Interviewer: The target is UPF0102 protein HOB18_07025 from Nitrospinaceae: MTEKRLKLGREGEDAAVAFLKDKGYRIIQKNFRSKLGEIDIIAQQKETVIFIEVKSRASHQFGHPFNAITPAKQGKIIQVAQSFLAKHRLMGNPARFDVVGLTIDPGNAKAFQIELLENAFQIS

The starting binder is a nanobody, numbered sequentially along its chain: QVQLVESGGGLVQAGGSLRLSCAASGSISNILSKGWYRQAPGKQRELVATITSAGRTNYADSVKGRFTISRDNAKNTVYLQMNSLKPEDTAVYYCRHLAVRDDGLKSYWGQGTQVTVSS

This is the structural model for those sequences.
Amino acid sequence: MTEKRLKLGREGEDAAVAFLKDKGYRIIQKNFRSKLGEIDIIAQQKETVIFIEVKSRASHQFGHPFNAITPAKQGKIIQVAQSFLAKHRLMGNPARFDVVGLTIDPGNAKAFQIELLENAFQIS
Amino acid sequence: QVQLVESGGGLVQAGGSLRLSCAASGSISNILSKGWYRQAPGKQRELVATITSAGRTNYADSVKGRFTISRDNAKNTVYLQMNSLKPEDTAVYYCRHLAVRDDGLKSYWGQGTQVTVSS
């Protein structure tokens, strides 16, 4: 769990948060951790609770699709999200899973190109 | 500061009805849910019912079919209609508004209103 957060670095995470706020997301929490795992960013859009995975890639991968989140990882994220919803008594709210992709500038690791994929996967 | 004020509590015979109201002194933006909670002596506060801004409702199993949550957005008011009351429903009832504010969750709670159901 801690290894995933170390991959993103503080600057990448801050860039993702700023981007999401600019798109009208309201941040509920960053780096939510439970016994089952971790979620990078949790946000609100209207009454919907949005769970956000932040992924990064090197600049030479620009223009390629981001790697899909594996079914196993999706299941883990869903379990952690359900834990969050139960903790805050939000099981009556709709929920969504988004991905923010960061493309890292090889000359400046703090500069990012940012992409948002809404509804990257769903609770079946 | 927005304040929540509950009213409508009191003493009622088993099988009776009460309607609780929760008036907010102003609008709260970015609401995720509004709801009613209750706390009996010596017990943890528990969820009774919630309603979202789009009108989705959720109820604790112990009150389904007997309690109805509703709202009047124009009056900034949330209601709990409680029918077929049982002594086990005796508790202080609290109104909660849950919103997203300042990069976090913010709970607004009322002071509570006592509901006592006599056998």

Where do they meet?

Designer: The site spans the target's strand residues R26 to I28, Q44 and V49, loop residues K46, E47 and R89 to N93, and helical K21 and H88. All three of the binder's CDR loops take part. These structures and outcomes are a model's unverified predictions, not measurements.

Interviewer: The first trial is L32S. The binder's L32, in CDR1, rests against target Q44, E47 and L90, and its backbone hydrogen-bonds to N93. Does the mutation do anything to binding?

Designer: Yes, it is predicted to weaken it greatly, and the model finds no reliable placement. Serine is probably too small and polar to fill the space leucine occupies.

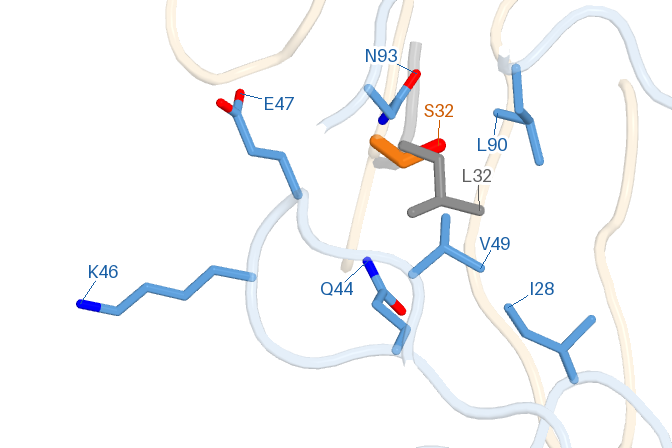
L32S overlaid on the earlier pose near target Q44, E47 and L90, with the old side chain gray, the new one orange and target residues blue. The close-ups each come from a single predicted structure, whose polar contacts are dashed; a bond that most other predictions lack is treated as absent in the text.

Interviewer: Take L32Y with T52S. In CDR2, T52 hydrogen-bonds to target E47 and lies against it and N93. Would this variant lose grip?

Designer: Yes, its predicted grip loosens sharply, leaving the pose uncertain. Tyrosine may be too bulky, and serine lacks threonine's packing methyl, but their effects can't be separated.

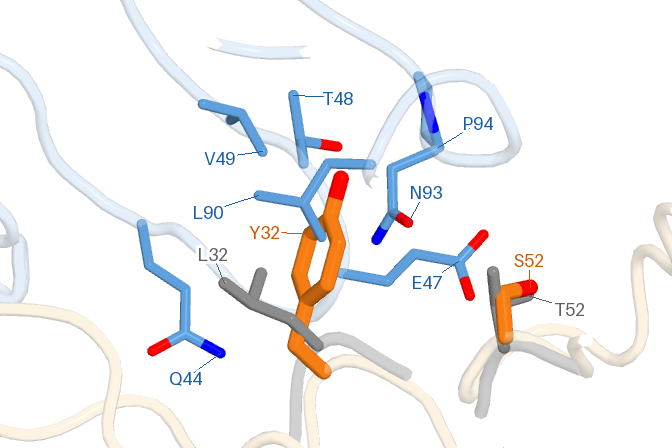
L32Y and T52S on the earlier pose, near target E47, L90 and N93.

Interviewer: G104, in CDR3, makes a backbone-to-backbone hydrogen bond with target I27. Is G104W a stronger binder than the working design?

Designer: No, it is predicted to be far weaker, with no trustworthy pose. Glycine likely allows a close approach or backbone shape that tryptophan prevents.

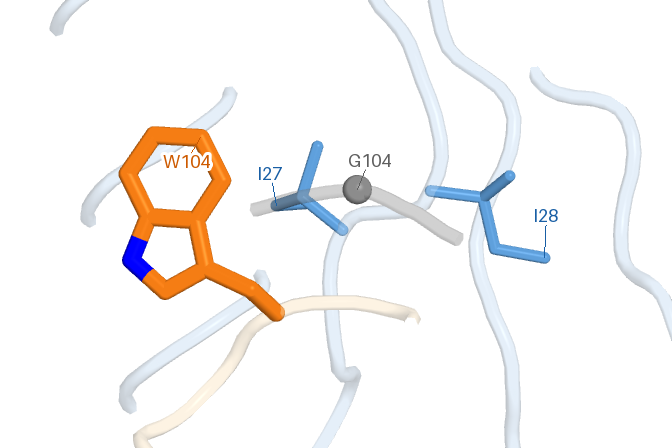
G104W on the earlier pose, beside target I27 and I28.

Interviewer: Another trial pairs G104F, at that same I27 contact, with L98P. CDR3's L98 leans on target L90. Does this affect binding?

Designer: Yes, predicted binding drops steeply and no clear complex emerges. Phenylalanine may crowd the strand as tryptophan seems to, while proline could distort CDR3.

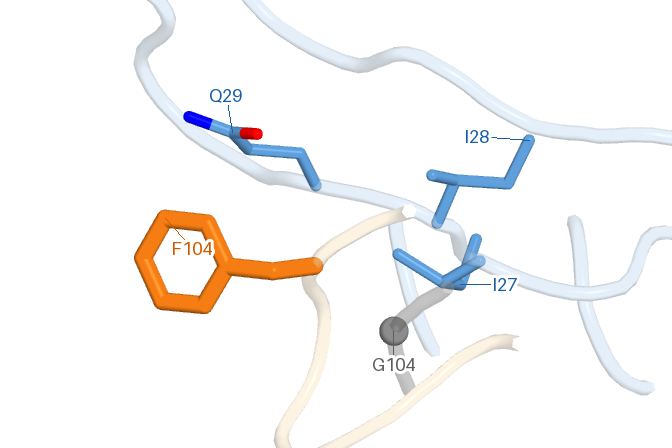
G104F beside target I27, I28 and Q29.

Interviewer: Also in CDR3, V100 sits against target R26, I28 and Q44, and L105 against I28 and H88. Would V100Q with L105Y lose grip?

Designer: Yes, the modelled grip is much looser, and the placement unreliable. Two aliphatic side chains around target I28 become larger and more polar, which plausibly spoils the fit, though either could be responsible.

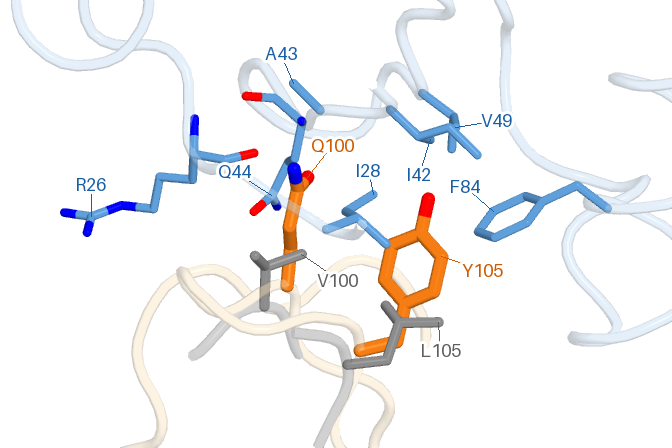
V100Q and L105Y on the earlier pose, near target R26, I28 and Q44.

Interviewer: Consider L32N, A54F and R56A. Alongside L32's packing, this involves two CDR2 links to target E47: A54's backbone hydrogen bond and R56's salt bridge. Is the variant stronger?

Designer: No, it is expected to be far weaker, and its position is unresolved. Losing leucine might suffice, given L32S, but the other mutations may contribute.

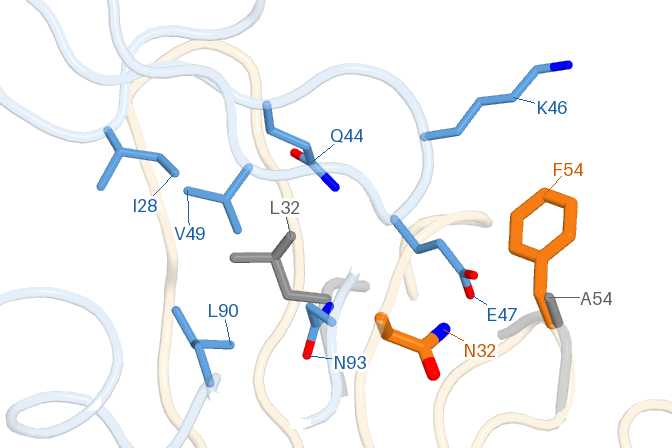
L32N and A54F on the earlier pose, near target Q44, E47 and L90.

Interviewer: CDR1's N30 touches and hydrogen-bonds to target R26, while its backbone bonds to Q44. Does N30D do anything, combined with A54W and G104S at the backbone contacts to target E47 and I27?

Designer: Yes, the trio greatly weakens predicted binding, with no dependable pose. Aspartate could in principle pair with R26, but enlarging two small residues may obstruct their backbone contacts. No single cause stands out.

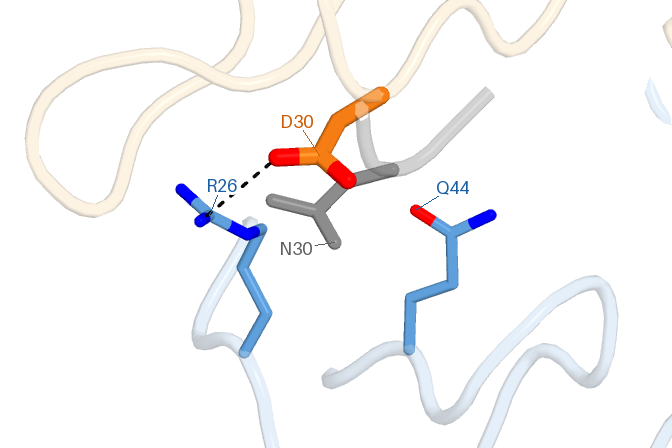
N30D beside target R26 and Q44.

Interviewer: Now I31R with L32D. The binder's I31 only grazes target Q44 and K46, next to L32's contact with L90. Would the grip loosen?

Designer: Yes, it is predicted to loosen, and the binder adopts another pose. R31 lies against target N119 and hydrogen-bonds to the backbone of A120, while D32 just brushes L117. A charge at position 32 probably suits the original site poorly.

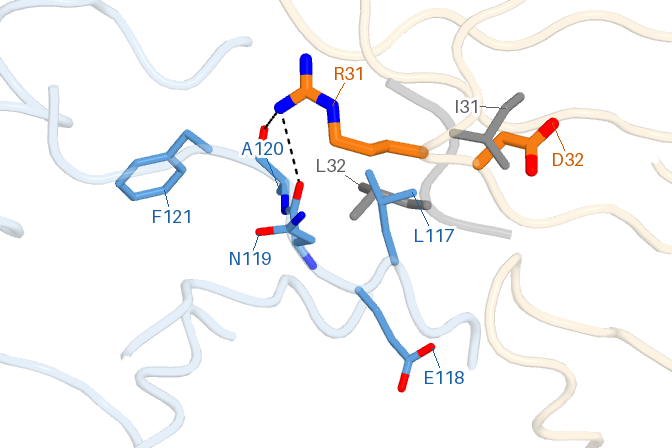
I31R and L32D, with the old binder laid onto the new pose, near target L117, N119 and A120.

Interviewer: Is A54G alone, where the binder's backbone bonds to target E47, stronger than the working design?

Designer: No, the prediction is about equivalent. The bond survives, so alanine's methyl seems dispensable. Elsewhere, binder R96 and L105 gain contact with target R89 and F84 respectively, while D103 loses target K21 and I27, and G104 loses its I27 bond. The starting sequence remains the working design.

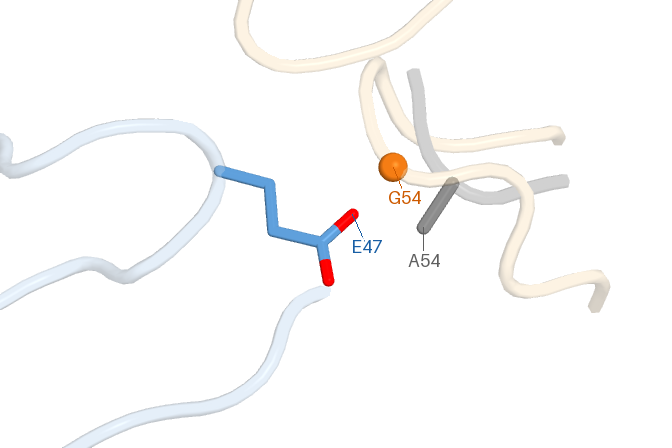
A54G beside target E47.

Interviewer: N30G removes the side chain that bonds to target R26. Does it do anything to binding?

Designer: Yes, it is predicted to strengthen it. The R26 contact goes, but G30 keeps the backbone bond to target Q44, and binder I31 adds its own. Glycine's flexibility probably lets CDR1 settle against Q44. N30G enters the working design.

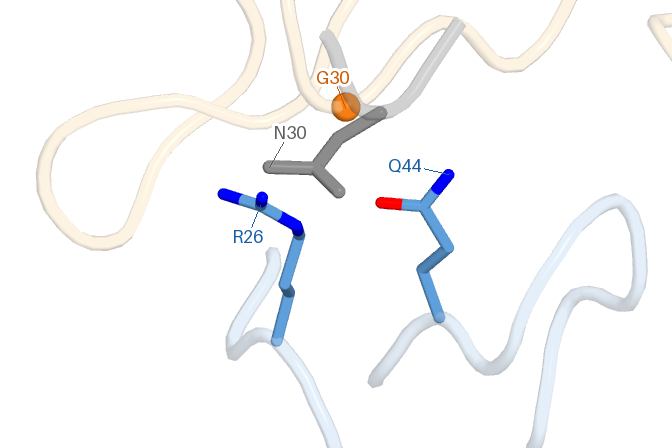
N30G beside target R26 and Q44.

Interviewer: Suppose that glycine, with its backbone bond to target Q44, is changed by G30T. Would the variant lose grip?

Designer: Yes, a great deal, according to the model. T30 touches target R26, but positions 30 and 31 both lose their Q44 bonds, and binder D103 loses target K21 and I27. Branched threonine may restrict the backbone more than asparagine or glycine does. G30 stays.

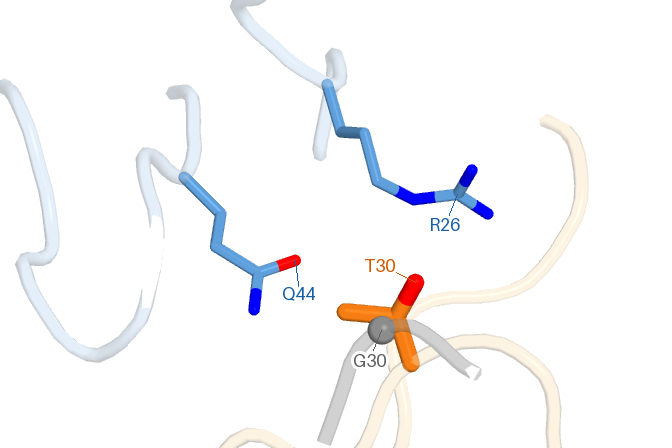
G30T beside target R26 and Q44.

Interviewer: CDR3's D103 forms a salt bridge with target K21 and rests on I27. Is D103N a stronger binder?

Designer: No, weaker in the prediction. N103 only skims target I27 and I28, and binder G104 loses its backbone bond. Since the shape hardly changes, the negative charge probably anchors this stretch. D103 stays.

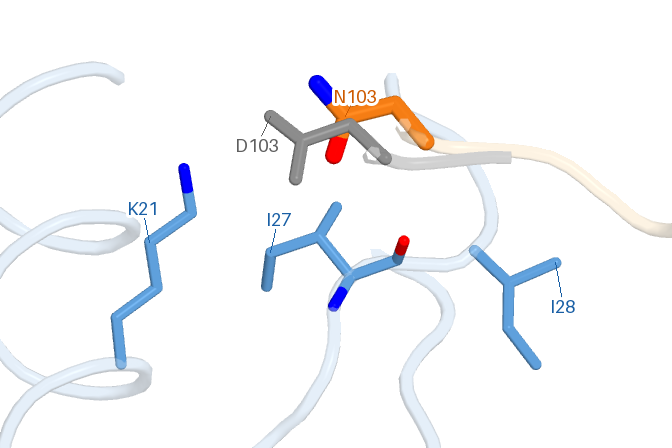
D103N near target K21, I27 and I28.

Interviewer: Take S53T, A54G and R56S in CDR2. In the working design, S53 only grazes target E47, A54 bonds to it through the backbone, and R56 salt-bridges to it and touches P94. Does this change binding?

Designer: Yes, predicted binding strengthens, and all three are carried forward. T53 still grazes E47, G54 keeps the bond, and S56 lightly touches target G92. The salt bridge appears expendable, but these contacts don't explain the gain. A54G alone was neutral in the earlier design, and nothing isolates the other two.

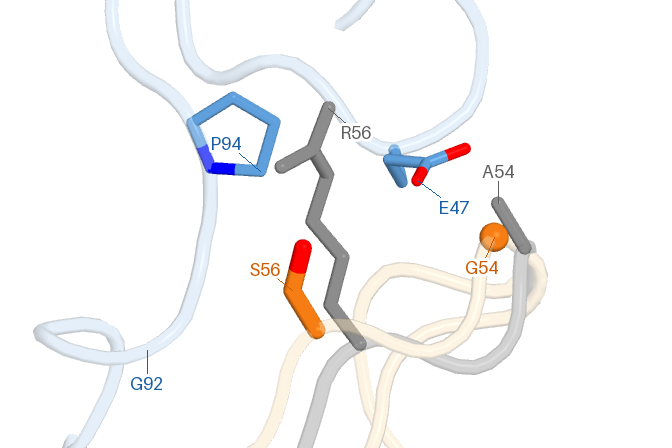
A54G and R56S near target E47, G92 and P94.

Interviewer: CDR2's N58 lies against target G92, and R96, at the base of CDR3, has only faint contact with H88 and R89. Would N58Y with R96K lose grip?

Designer: No, the predicted grip tightens, and both join the working design. Y58 covers target M91 as well as G92, while K96 has no lasting target contact. A broad ring against methionine is a plausible reason, though the lysine may contribute indirectly.

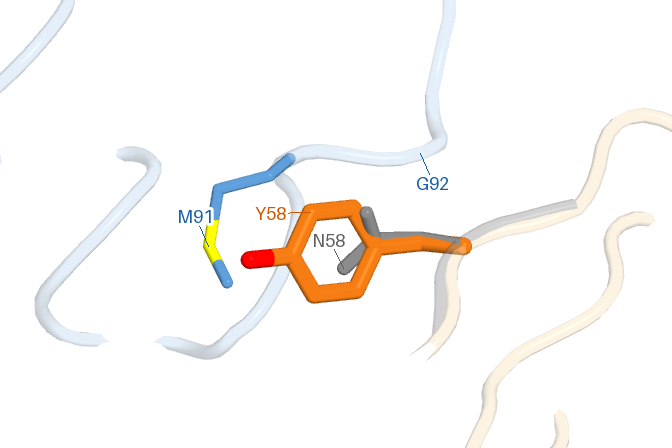
N58Y beside target M91 and G92.

Interviewer: L98G with D103E alters the binder's packing on target L90 and its contacts with K21 and I27. Is that stronger than the working design?

Designer: No, it is predicted to be far weaker, and the pose shifts. G98 merely brushes target L117, and E103 target R57. Glycine gives up hydrophobic packing, and glutamate keeps the charge but lengthens its reach, so either might unseat CDR3.

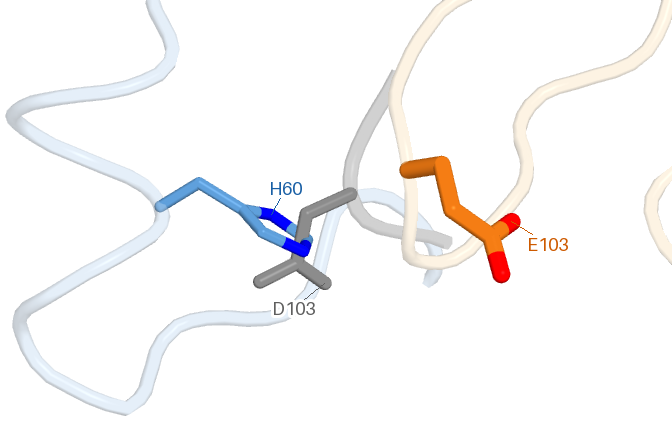
D103E, with the old binder laid onto the new pose, near target H60.

Interviewer: What about S33Y with L105I? CDR1's S33 hardly meets target L90 and N93, while L105 sits against I28 and H88. Does the pair affect binding?

Designer: Yes, it severely weakens predicted binding, leaving no credible pose. Tyrosine may crowd the interface, or isoleucine's earlier branch may fit badly. Neither is kept.

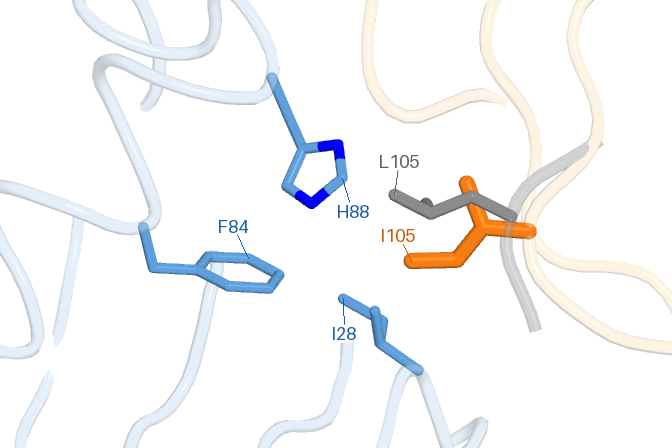
L105I on the earlier pose, near target I28, F84 and H88.

Interviewer: Which design comes out best overall?

Designer: The one carrying N30G, S53T, A54G, R56S, N58Y and R96K. It is predicted to bind far better than the start, and the model is confident of its interface. Its sequence is: QVQLVESGGGLVQAGGSLRLSCAASGSISGILSKGWYRQAPGKQRELVATITTGGSTYYADSVKGRFTISRDNAKNTVYLQMNSLKPEDTAVYYCKHLAVRDDGLKSYWGQGTQVTVSS

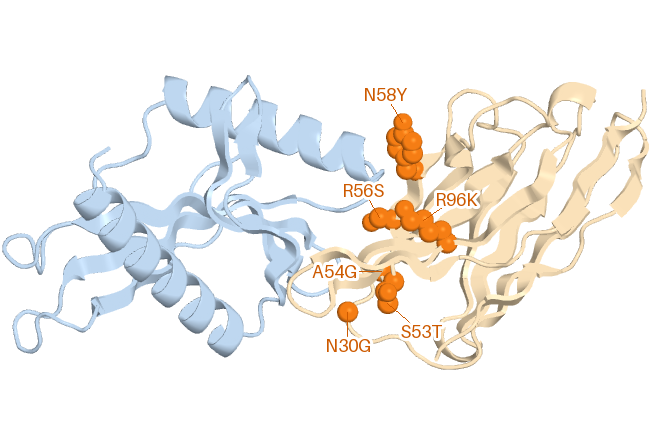
The final complex, with the target pale blue, the binder pale orange and side chains that differ from the start as orange spheres.

Interviewer: So what does this target want from a binder?

Designer: The predictions favor aliphatic packing at the center: binder L32 against target Q44, E47, V49 and L90, L98 against L90, and V100 and L105 around I28. Of these, only L32 is tested alone. Framework Y37 and L47 rest on target R89, and aromatic Y58 covers M91 and G92.

They also favor small residues where the backbone makes the bond. Binder G30 and its neighbor I31 reach target Q44, G104 reaches I27, and G54 reaches E47, though alanine does about as well there. T52 adds a hydrogen bond to target E47, and D103 supplies the negative charge for K21.

They count against serine at binder position 32, threonine at 30, tryptophan at 104 and losing the charge at 103. Less certainly, they discourage other replacements for L32 and bulky rings at 54. Side-chain bonds need individual judgment: the one to target K21 seems to matter, while the binder can give up N30's bond to R26 and R56's bridge to E47.